# Substitutions in a minibinder against an ABM domain-containing protein

The target is an ABM domain-containing protein from an Actinomycetota bacterium, and the sequence used here may cover just one domain. Its binding site is a largely nonpolar helical surface, bordered by charged residues, a strand and loops.

Target sequence: MSTIIISAMFSWKDGADSSSVGAAHKALADFAGGIPGVRVCRYGLNEEERTSTVYAVYDSPAALQDTFDALVTRGGDIVAEESALTELVPGQTYVQGSKQALDAIGKVIDGWGLRRFHTDTQGNSHLAL

Starting minibinder, 83 residues: SFKLLDVDDGSDEAVYQKASYYLFRNYFYAYKKLDKVGDDEAARKEAIETNRKVVDKLEAKLKKHGASESERQQLANIKKLLQ

A model of the two together, with the target as the first chain:
């Protein structure tokens, strides 16, 4: 149906080092990347700012829902470790997709103060112009 | 198959250290429950009240440690869902 892109920014808690933050984000990315319909899940570190990003591409609203289900039911330790080292930067979680796709996910991701951006085109740039 | 995560079983320090995890899980559980009961007003009211009790306990623990801006935002988002 419609691709959904999520980008989230994290700030690091006092005492967290880049190696531990990287390992926590990598564990989340590896876990999410194993879920059917997750096309991309990557992270990036900015040691100077003590910030990091997680970027994910879902093939469908269902793939996004399945990933969040899996994180809650099977990935609790992964989420908990990330939570111990980082926290979301308020207002810096972005979700992009068609209006229909964003409507289909409802409020599943509103818990992070997400900002919704709809487009009439698919955001799958590596496969389309 | 989700079970509501009750914070009474954890120490205040454990809750504070993993606050975003508790907030993430409780938001998602509340969302799924409300989505499941749909337009059933009695069931919605019960779901809201049940989840609000858990969220209030979590908020009280976080206030003891001084909730971060991120934690306050997550709490506000759960409360908005439960209105």

The binder's first helix lies along the site. Its Tyr21 rests on target Gly76, Val79 and Ala80, while its Phe24 sits among target Phe68, Leu71, Val72, Val79 and Trp112. Further along, binder Tyr27, Phe28 and Tyr31 reach the target segment from Lys107 to Gly111. The binder's third helix and a nearby loop meet the edge of the site, around target Glu87, Pro90 and Asp110.

All structures and binding outcomes here are computer predictions, not measurements. Each mutant is made from, and compared with, the best design so far, called the reference.

## R25L/F28I/Y31F

R25L/F28I/Y31F is computed to be strongly unfavorable, and no reliable complex emerges. In the reference, binder Phe28 lies against target Phe68, Asp69, Val72 and Val108, binder Tyr31 covers target Lys107 and Val108, and binder Arg25 only grazes the site. The first helix loses a charge, a ring and a hydroxyl at once, so the cause cannot be assigned.

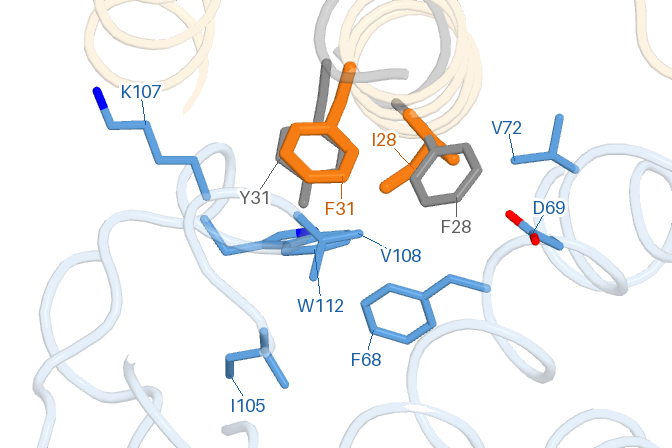
F28I and Y31F near target Phe68, Val72, Lys107 and Val108, with old side chains in gray, new ones in orange and target residues in blue. Only one of the repeated predictions is pictured each time, with dashes for its possible hydrogen bonds; the text counts only contacts that most of the models share.

## Y27E/F28T

The pair Y27E/F28T is also computed to be very unfavorable. Binder Tyr27 normally hydrogen-bonds to the backbone of target Lys107 and lies over target Asp110 and Gly111. Glutamate may be repelled by that aspartate, and threonine offers much less nonpolar surface at position 28, although the mutant's placement is too uncertain to check either idea.

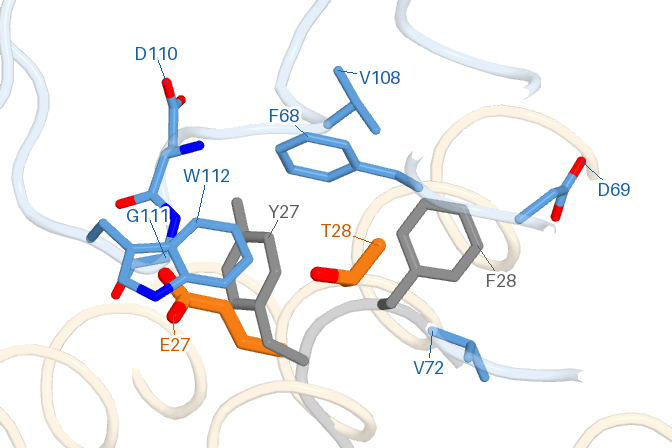
Y27E and F28T, overlaid on the reference pose, near target Phe68, Val108, Asp110 and Gly111.

## F28I

Alone, F28I is computed to be about neutral, and the reference stays. Isoleucine keeps the contacts with target Val72 and Val108 but misses Phe68 and Asp69, while binder Arg25 gains a hydrogen bond to the backbone of target Val72. An aromatic ring therefore seems dispensable here, and the earlier triple mutant's loss probably involves R25L or Y31F.

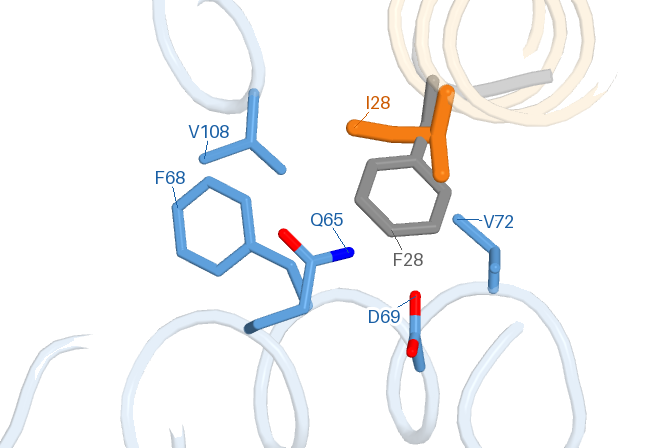
F28I beside target Phe68, Asp69, Val72 and Val108.

## Y21S/R25N

For Y21S/R25N, the computed effect is highly unfavorable, with no dependable binding mode. Serine is too short to replace the ring of binder Tyr21 over target Gly76, Val79 and Ala80. Such small residues leave a shallow surface that plausibly needs a broad side chain, though shortening binder Arg25 may contribute too.

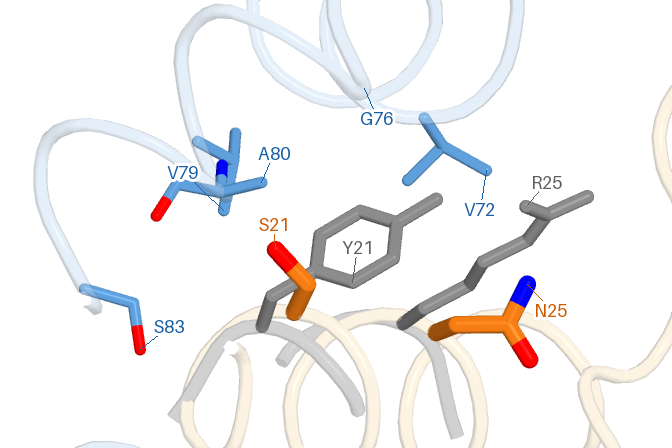
Y21S and R25N near target Val72, Gly76, Val79 and Ala80.

## F2Y/K18Y

F2Y/K18Y is computed to be favorable and becomes the reference. On the binder's first helix, Lys18 touches only target Ala80, whereas Tyr18 extends to target Ala84, a sensible match between a flat ring and exposed methyl groups. Binder loop residue 2 loses its steady contact with target Val72 and Thr73. The bonds from binder Ser20 and Lys32 to target Ser83 and Asp69, respectively, also lapse. K18Y looks the likelier contributor, but is not tested alone.

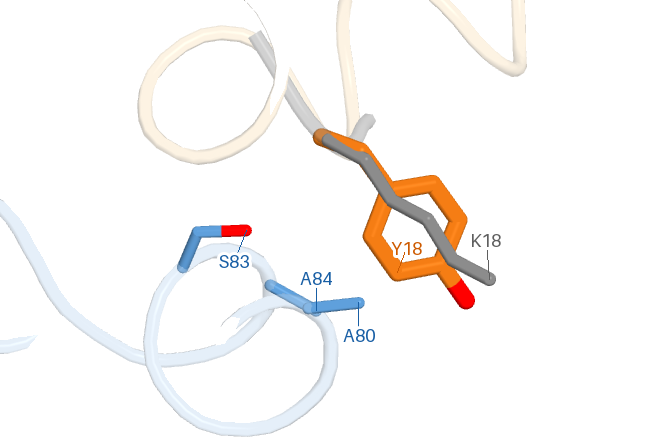
K18Y beside target Ala80, Ser83 and Ala84.

## Y21F/E69Q

Y21F/E69Q is computed to be unfavorable. Binder Phe21 still covers target Gly76, Val79 and Ala80, and Gln69, on the binder's third helix, still meets target Pro90. A hydroxyl and a negative charge are gone, but the unchanged contacts do not explain the loss.

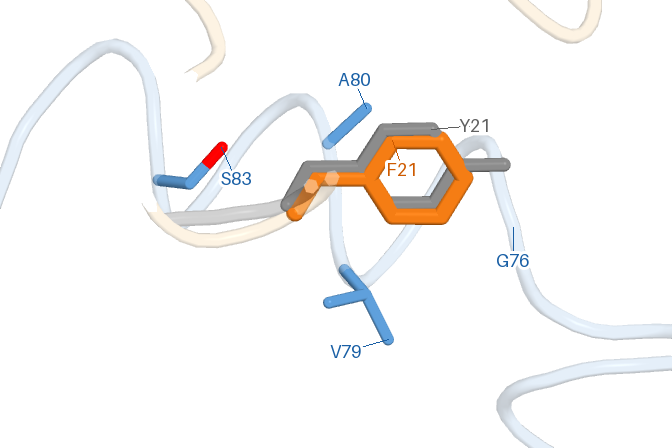
Y21F against target Gly76, Val79, Ala80 and Ser83.

## Y18F/F24L

A strongly unfavorable change is computed for Y18F/F24L. Binder Phe18 retains the contacts with target Ala80 and Ala84. Binder Leu24, however, keeps only target Trp112, giving up Phe68, Leu71, Val72 and Val79. Underfilling this hydrophobic pocket is the probable cause, and a restored hydrogen bond from binder Ser20 to target Ser83 does not compensate.

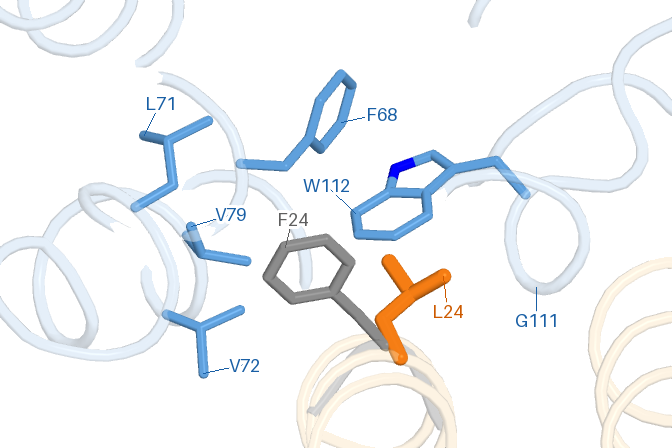
F24L among target Phe68, Leu71, Val72, Val79 and Trp112.

## Q17D/F28M/Q74R

Computed to be favorable, Q17D/F28M/Q74R is carried forward. Binder Met28 keeps target Phe68, Val72 and Val108 without pressing on the charged Asp69, so its flexible nonpolar chain may fit better than the ring. Binder Asp17 preserves a backbone hydrogen bond to target Lys13, and binder Arg74, like the glutamine before it, only skims the target.

Elsewhere, binder Tyr2 reaches target Thr73, and the backbones of binder Tyr18 and Ser20 bond to target Ser83. No single substitution can take the credit.

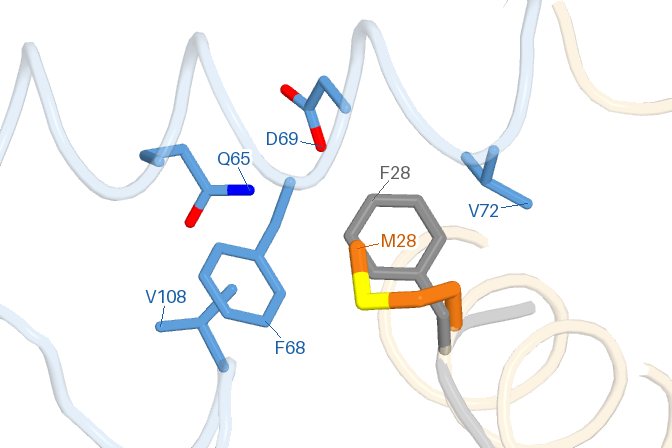
F28M beside target Phe68, Asp69, Val72 and Val108.

## A19T/K32L

A19T/K32L is computed to be severely unfavorable and leaves the binder's position uncertain. In the current reference, binder Lys32 forms a salt bridge with target Asp69, which leucine cannot make. Binder Ala19 hardly reaches target Ser83, but a beta-branched threonine there could disturb the first helix.

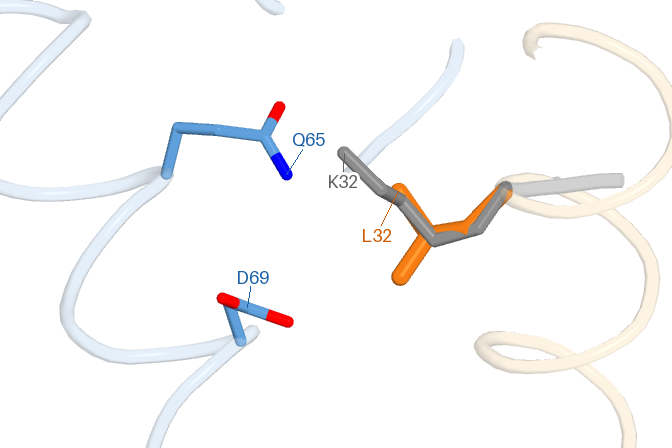
K32L near target Gln65 and Asp69.

## F24V/Y31V/E71Y

Together, F24V/Y31V/E71Y are computed to be very unfavorable, yielding no trustworthy complex. Small valines replace the rings that fill the target's pocket beside Trp112 and cover its Lys107 and Val108. Removing the like-charge pairing of binder Glu71 with target Glu87 might help, but the lost packing probably outweighs any benefit.

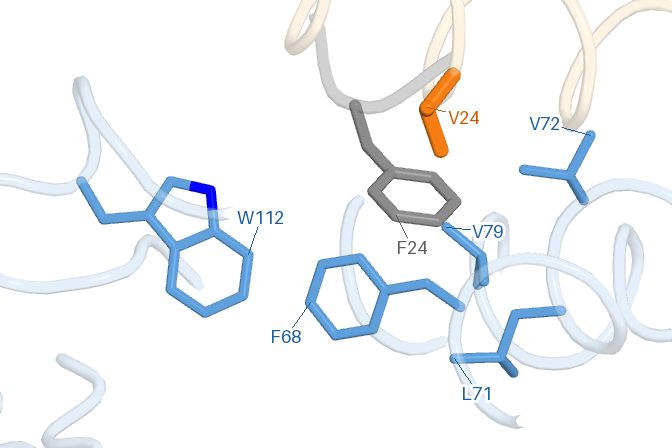
F24V among target Phe68, Leu71, Val72, Val79 and Trp112.

## D17Q/Q73A

The computed outcome of D17Q/Q73A is unfavorable. Binder Gln17 keeps the backbone bond to target Lys13 and adds contact with target Ala84, while binder Ala73 loses a faint touch on target Pro90. The cost may be indirect: despite some new packing elsewhere, binder Tyr18 loses its bond to target Ser83 and binder Met28 slips off target Val108.

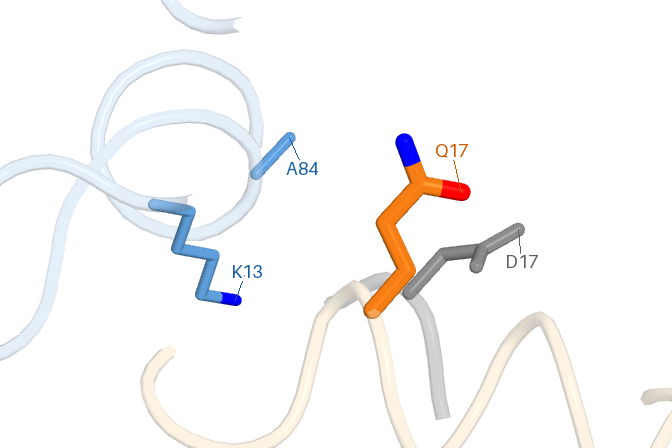
D17Q near target Lys13 and Ala84.

## Y2F/M28F

Y2F/M28F, which restores two starting residues, is computed to be strongly unfavorable. In this reference, binder Tyr2 hydrogen-bonds to target Asp69 and rests on target Val72 and Thr73; phenylalanine lacks the hydroxyl and moves to target Ala80. Binder Phe28 again presses on target Asp69, and the salt bridge from binder Lys32 disappears. Leaving that aspartate without these polar partners could explain the penalty.

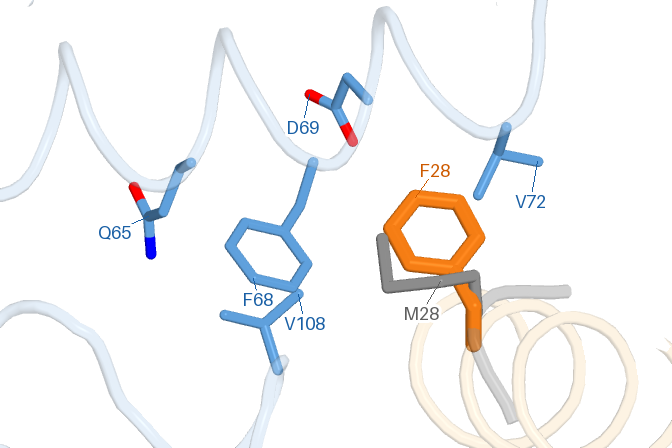
M28F beside target Phe68, Asp69, Val72 and Val108.

## A19V/M28I/S68E

A19V/M28I/S68E is computed to be highly unfavorable, with no convincing bound arrangement. Ser68, in a binder loop, normally hydrogen-bonds to target Glu87, which would tend to repel a glutamate. Beta-branched residues at binder positions 19 and 28 may also strain the first helix. Isoleucine's earlier neutrality was relative to phenylalanine and need not hold against methionine.

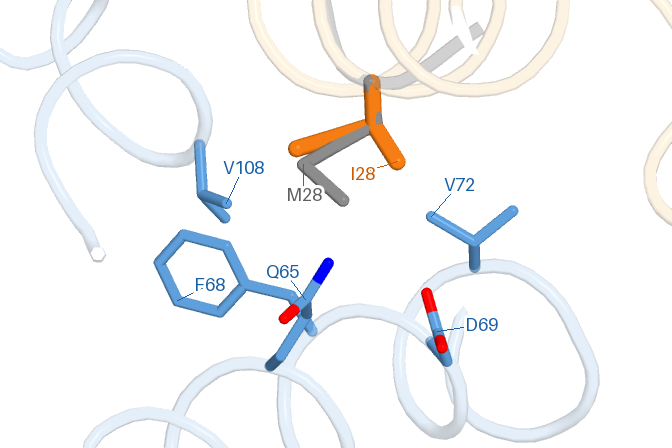
M28I beside target Phe68, Asp69, Val72 and Val108.

## K33T

The single substitution K33T is computed to be favorable, and this mutant becomes the reference. Neither lysine nor threonine at this first-helix position makes lasting contact with the target. Elsewhere, binder Tyr2, Arg25 and Leu81 gain packing against target Asp69, Val72 and Lys107, respectively, while binder Lys32 loses its packing on target Asp69 but keeps the salt bridge. The binder may settle a little differently, although no direct contact explains the gain.

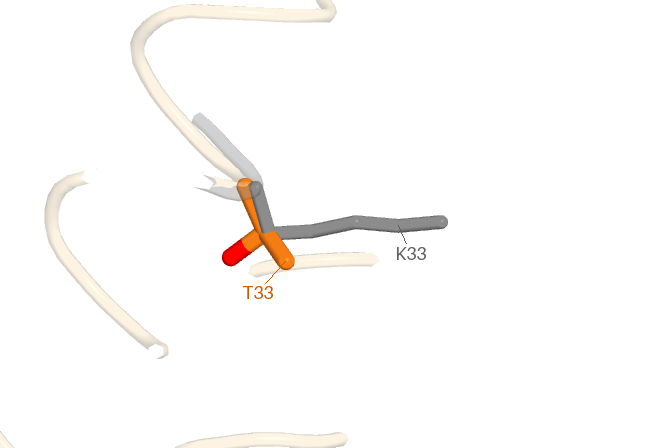
K33T on the binder, with no target residue near enough to be drawn.

## Y27K/N77Q/L81Y

With Y27K/N77Q/L81Y, the computed result is severely unfavorable, and the binder cannot be placed reliably. All three positions face the target segment from Lys107 to Gly111, where binder Tyr27 and Asn77 hydrogen-bond to the backbone and binder Leu81 leans on target Lys107. Such bonds depend on side-chain reach, so changing these neighbors together probably spoils the fit.

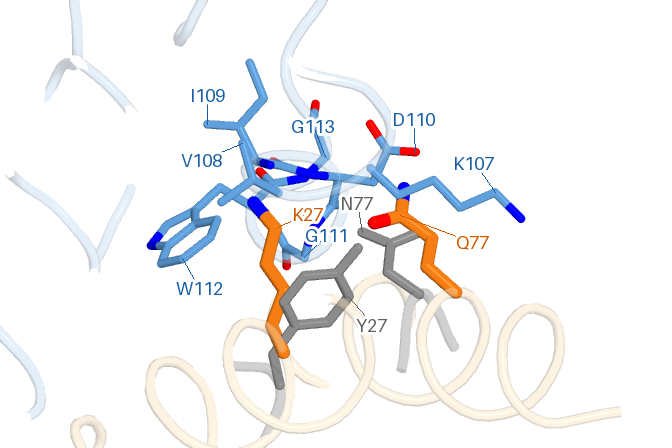
Y27K and N77Q, overlaid on the reference pose, near target Lys107, Asp110 and Gly111.

## Y21K/Y31I/E71R

Y21K/Y31I/E71R is computed to be very unfavorable. Binder Lys21 no longer covers target Gly76, binder Ile31 loses target Val108, and packing by binder Tyr27 and Leu81 diminishes. Binder Arg71 turns a like-charge pairing with target Glu87 into a salt bridge, but approaches the positive target Lys13. Even with another new bridge, from binder Asp35 to target Lys107, the polar gains apparently cannot replace the two rings.

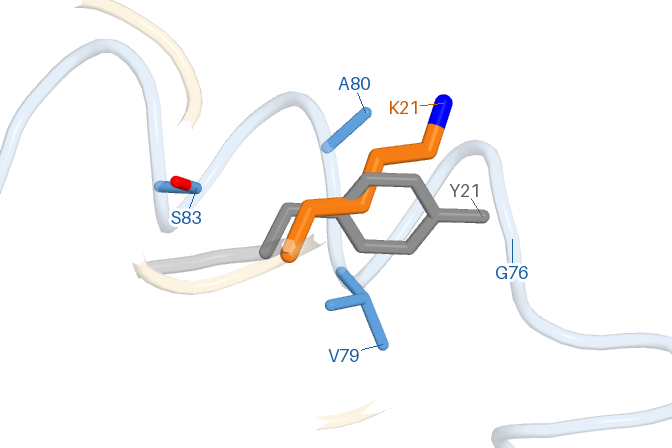
Y21K against target Gly76, Val79, Ala80 and Ser83.

## Y16A/E69K

An unfavorable effect is computed for Y16A/E69K. Binder Ala16 gives up only a marginal contact with target Lys13. Binder Lys69 leaves target Pro90, binder Ser70 loses its hydrogen bond to the backbone of target Leu88, and binder Leu81 parts from target Lys107. This pattern suggests a more loosely seated third helix.

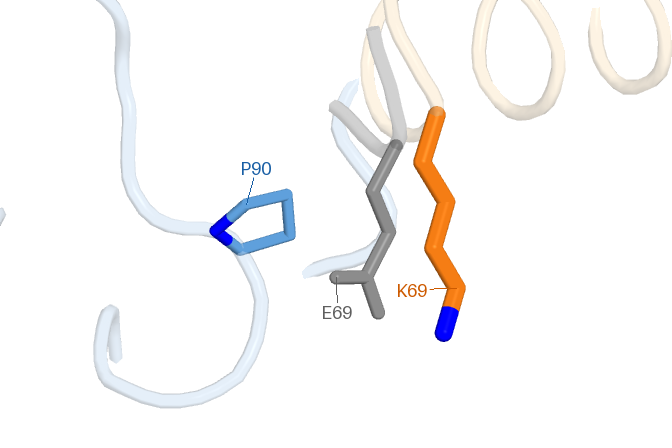
E69K near target Pro90.

## Y21Q/F24W/Y27M

Y21Q/F24W/Y27M is computed to be strongly unfavorable, without a credible docked structure. The binder loses the ring over target Gly76 and the hydroxyl available to the backbone of target Lys107. Tryptophan may also be too bulky for the pocket that binder Phe24 fills, but these effects cannot be separated.

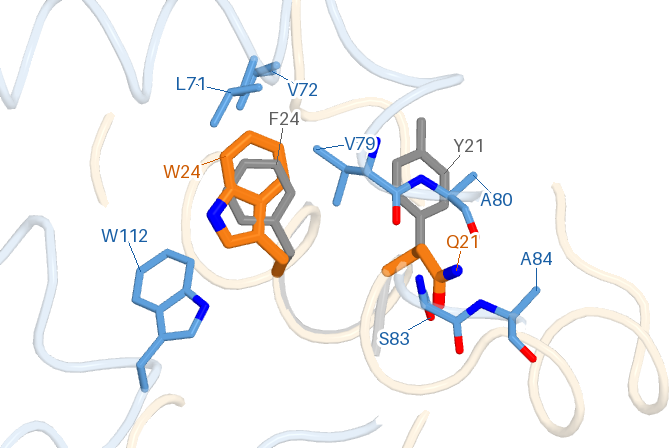
Y21Q and F24W, overlaid on the reference pose, near target Leu71, Val72, Val79, Ala80 and Trp112.

## D17K/R25Y

D17K/R25Y is computed to be essentially neutral and is not kept. Binder Lys17 retains the bond to target Lys13, which uses the binder's backbone and so can plausibly survive a charge reversal, and it also touches target Ala84. Binder Tyr25 meets target Val72 as arginine does, while binder Leu81 loses target Lys107.

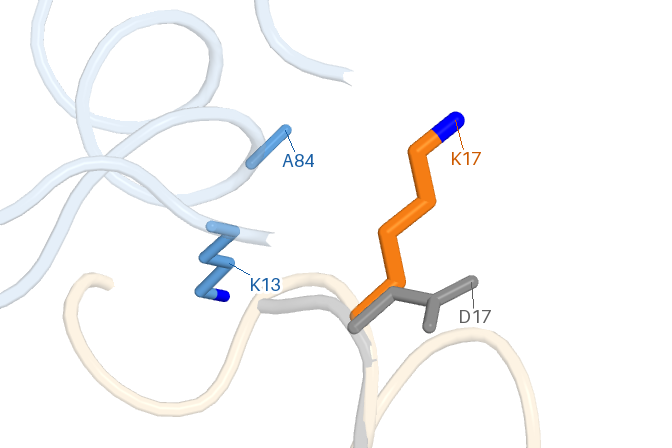
D17K near target Lys13 and Ala84.

## The resulting design

The best design is the reference established by K33T, carrying F2Y/Q17D/K18Y/F28M/K33T/Q74R. It is computed to be far more favorable than the start, and its interface is predicted with confidence.

Final sequence: SYKLLDVDDGSDEAVYDYASYYLFRNYMYAYKTLDKVGDDEAARKEAIETNRKVVDKLEAKLKKHGASESERQRLANIKKLLQ

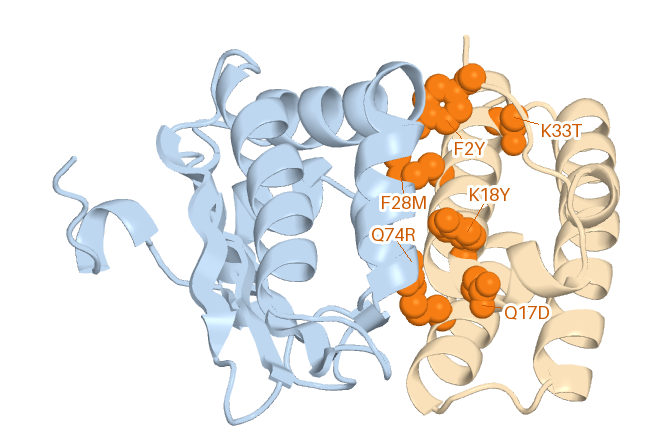
The final complex, with the target in pale blue, the binder in pale orange and side chains that differ from the start as orange spheres.

## What this target wants from a binder

The predictions favor a helix with a broad aromatic face. Binder Phe24 fills the pocket formed by target Phe68, Leu71, Val72, Val79 and Trp112, while tyrosines at binder positions 18, 21, 27 and 31 cover the flatter surfaces around it. Binder position 28 suits a nonpolar side chain that need not be aromatic, with methionine in the best design.

At the rim, they favor keeping polar partners: binder Tyr2 and Lys32 for target Asp69, binder Ser68 for target Glu87, and binder Ser70 and Asn77 for the target backbone at Leu88 and Asp110. Binder Glu69 is best left beside target Pro90. Binder positions 17 and 25 tolerate some change, and binder Thr33 shows that a residue outside the interface can improve predicted binding.

The predictions argue against shrinking the aromatic anchors, replacing binder Phe24, or trading packing for salt bridges. Most of this evidence comes from combined substitutions, so it supports the overall pattern more firmly than any one residue choice.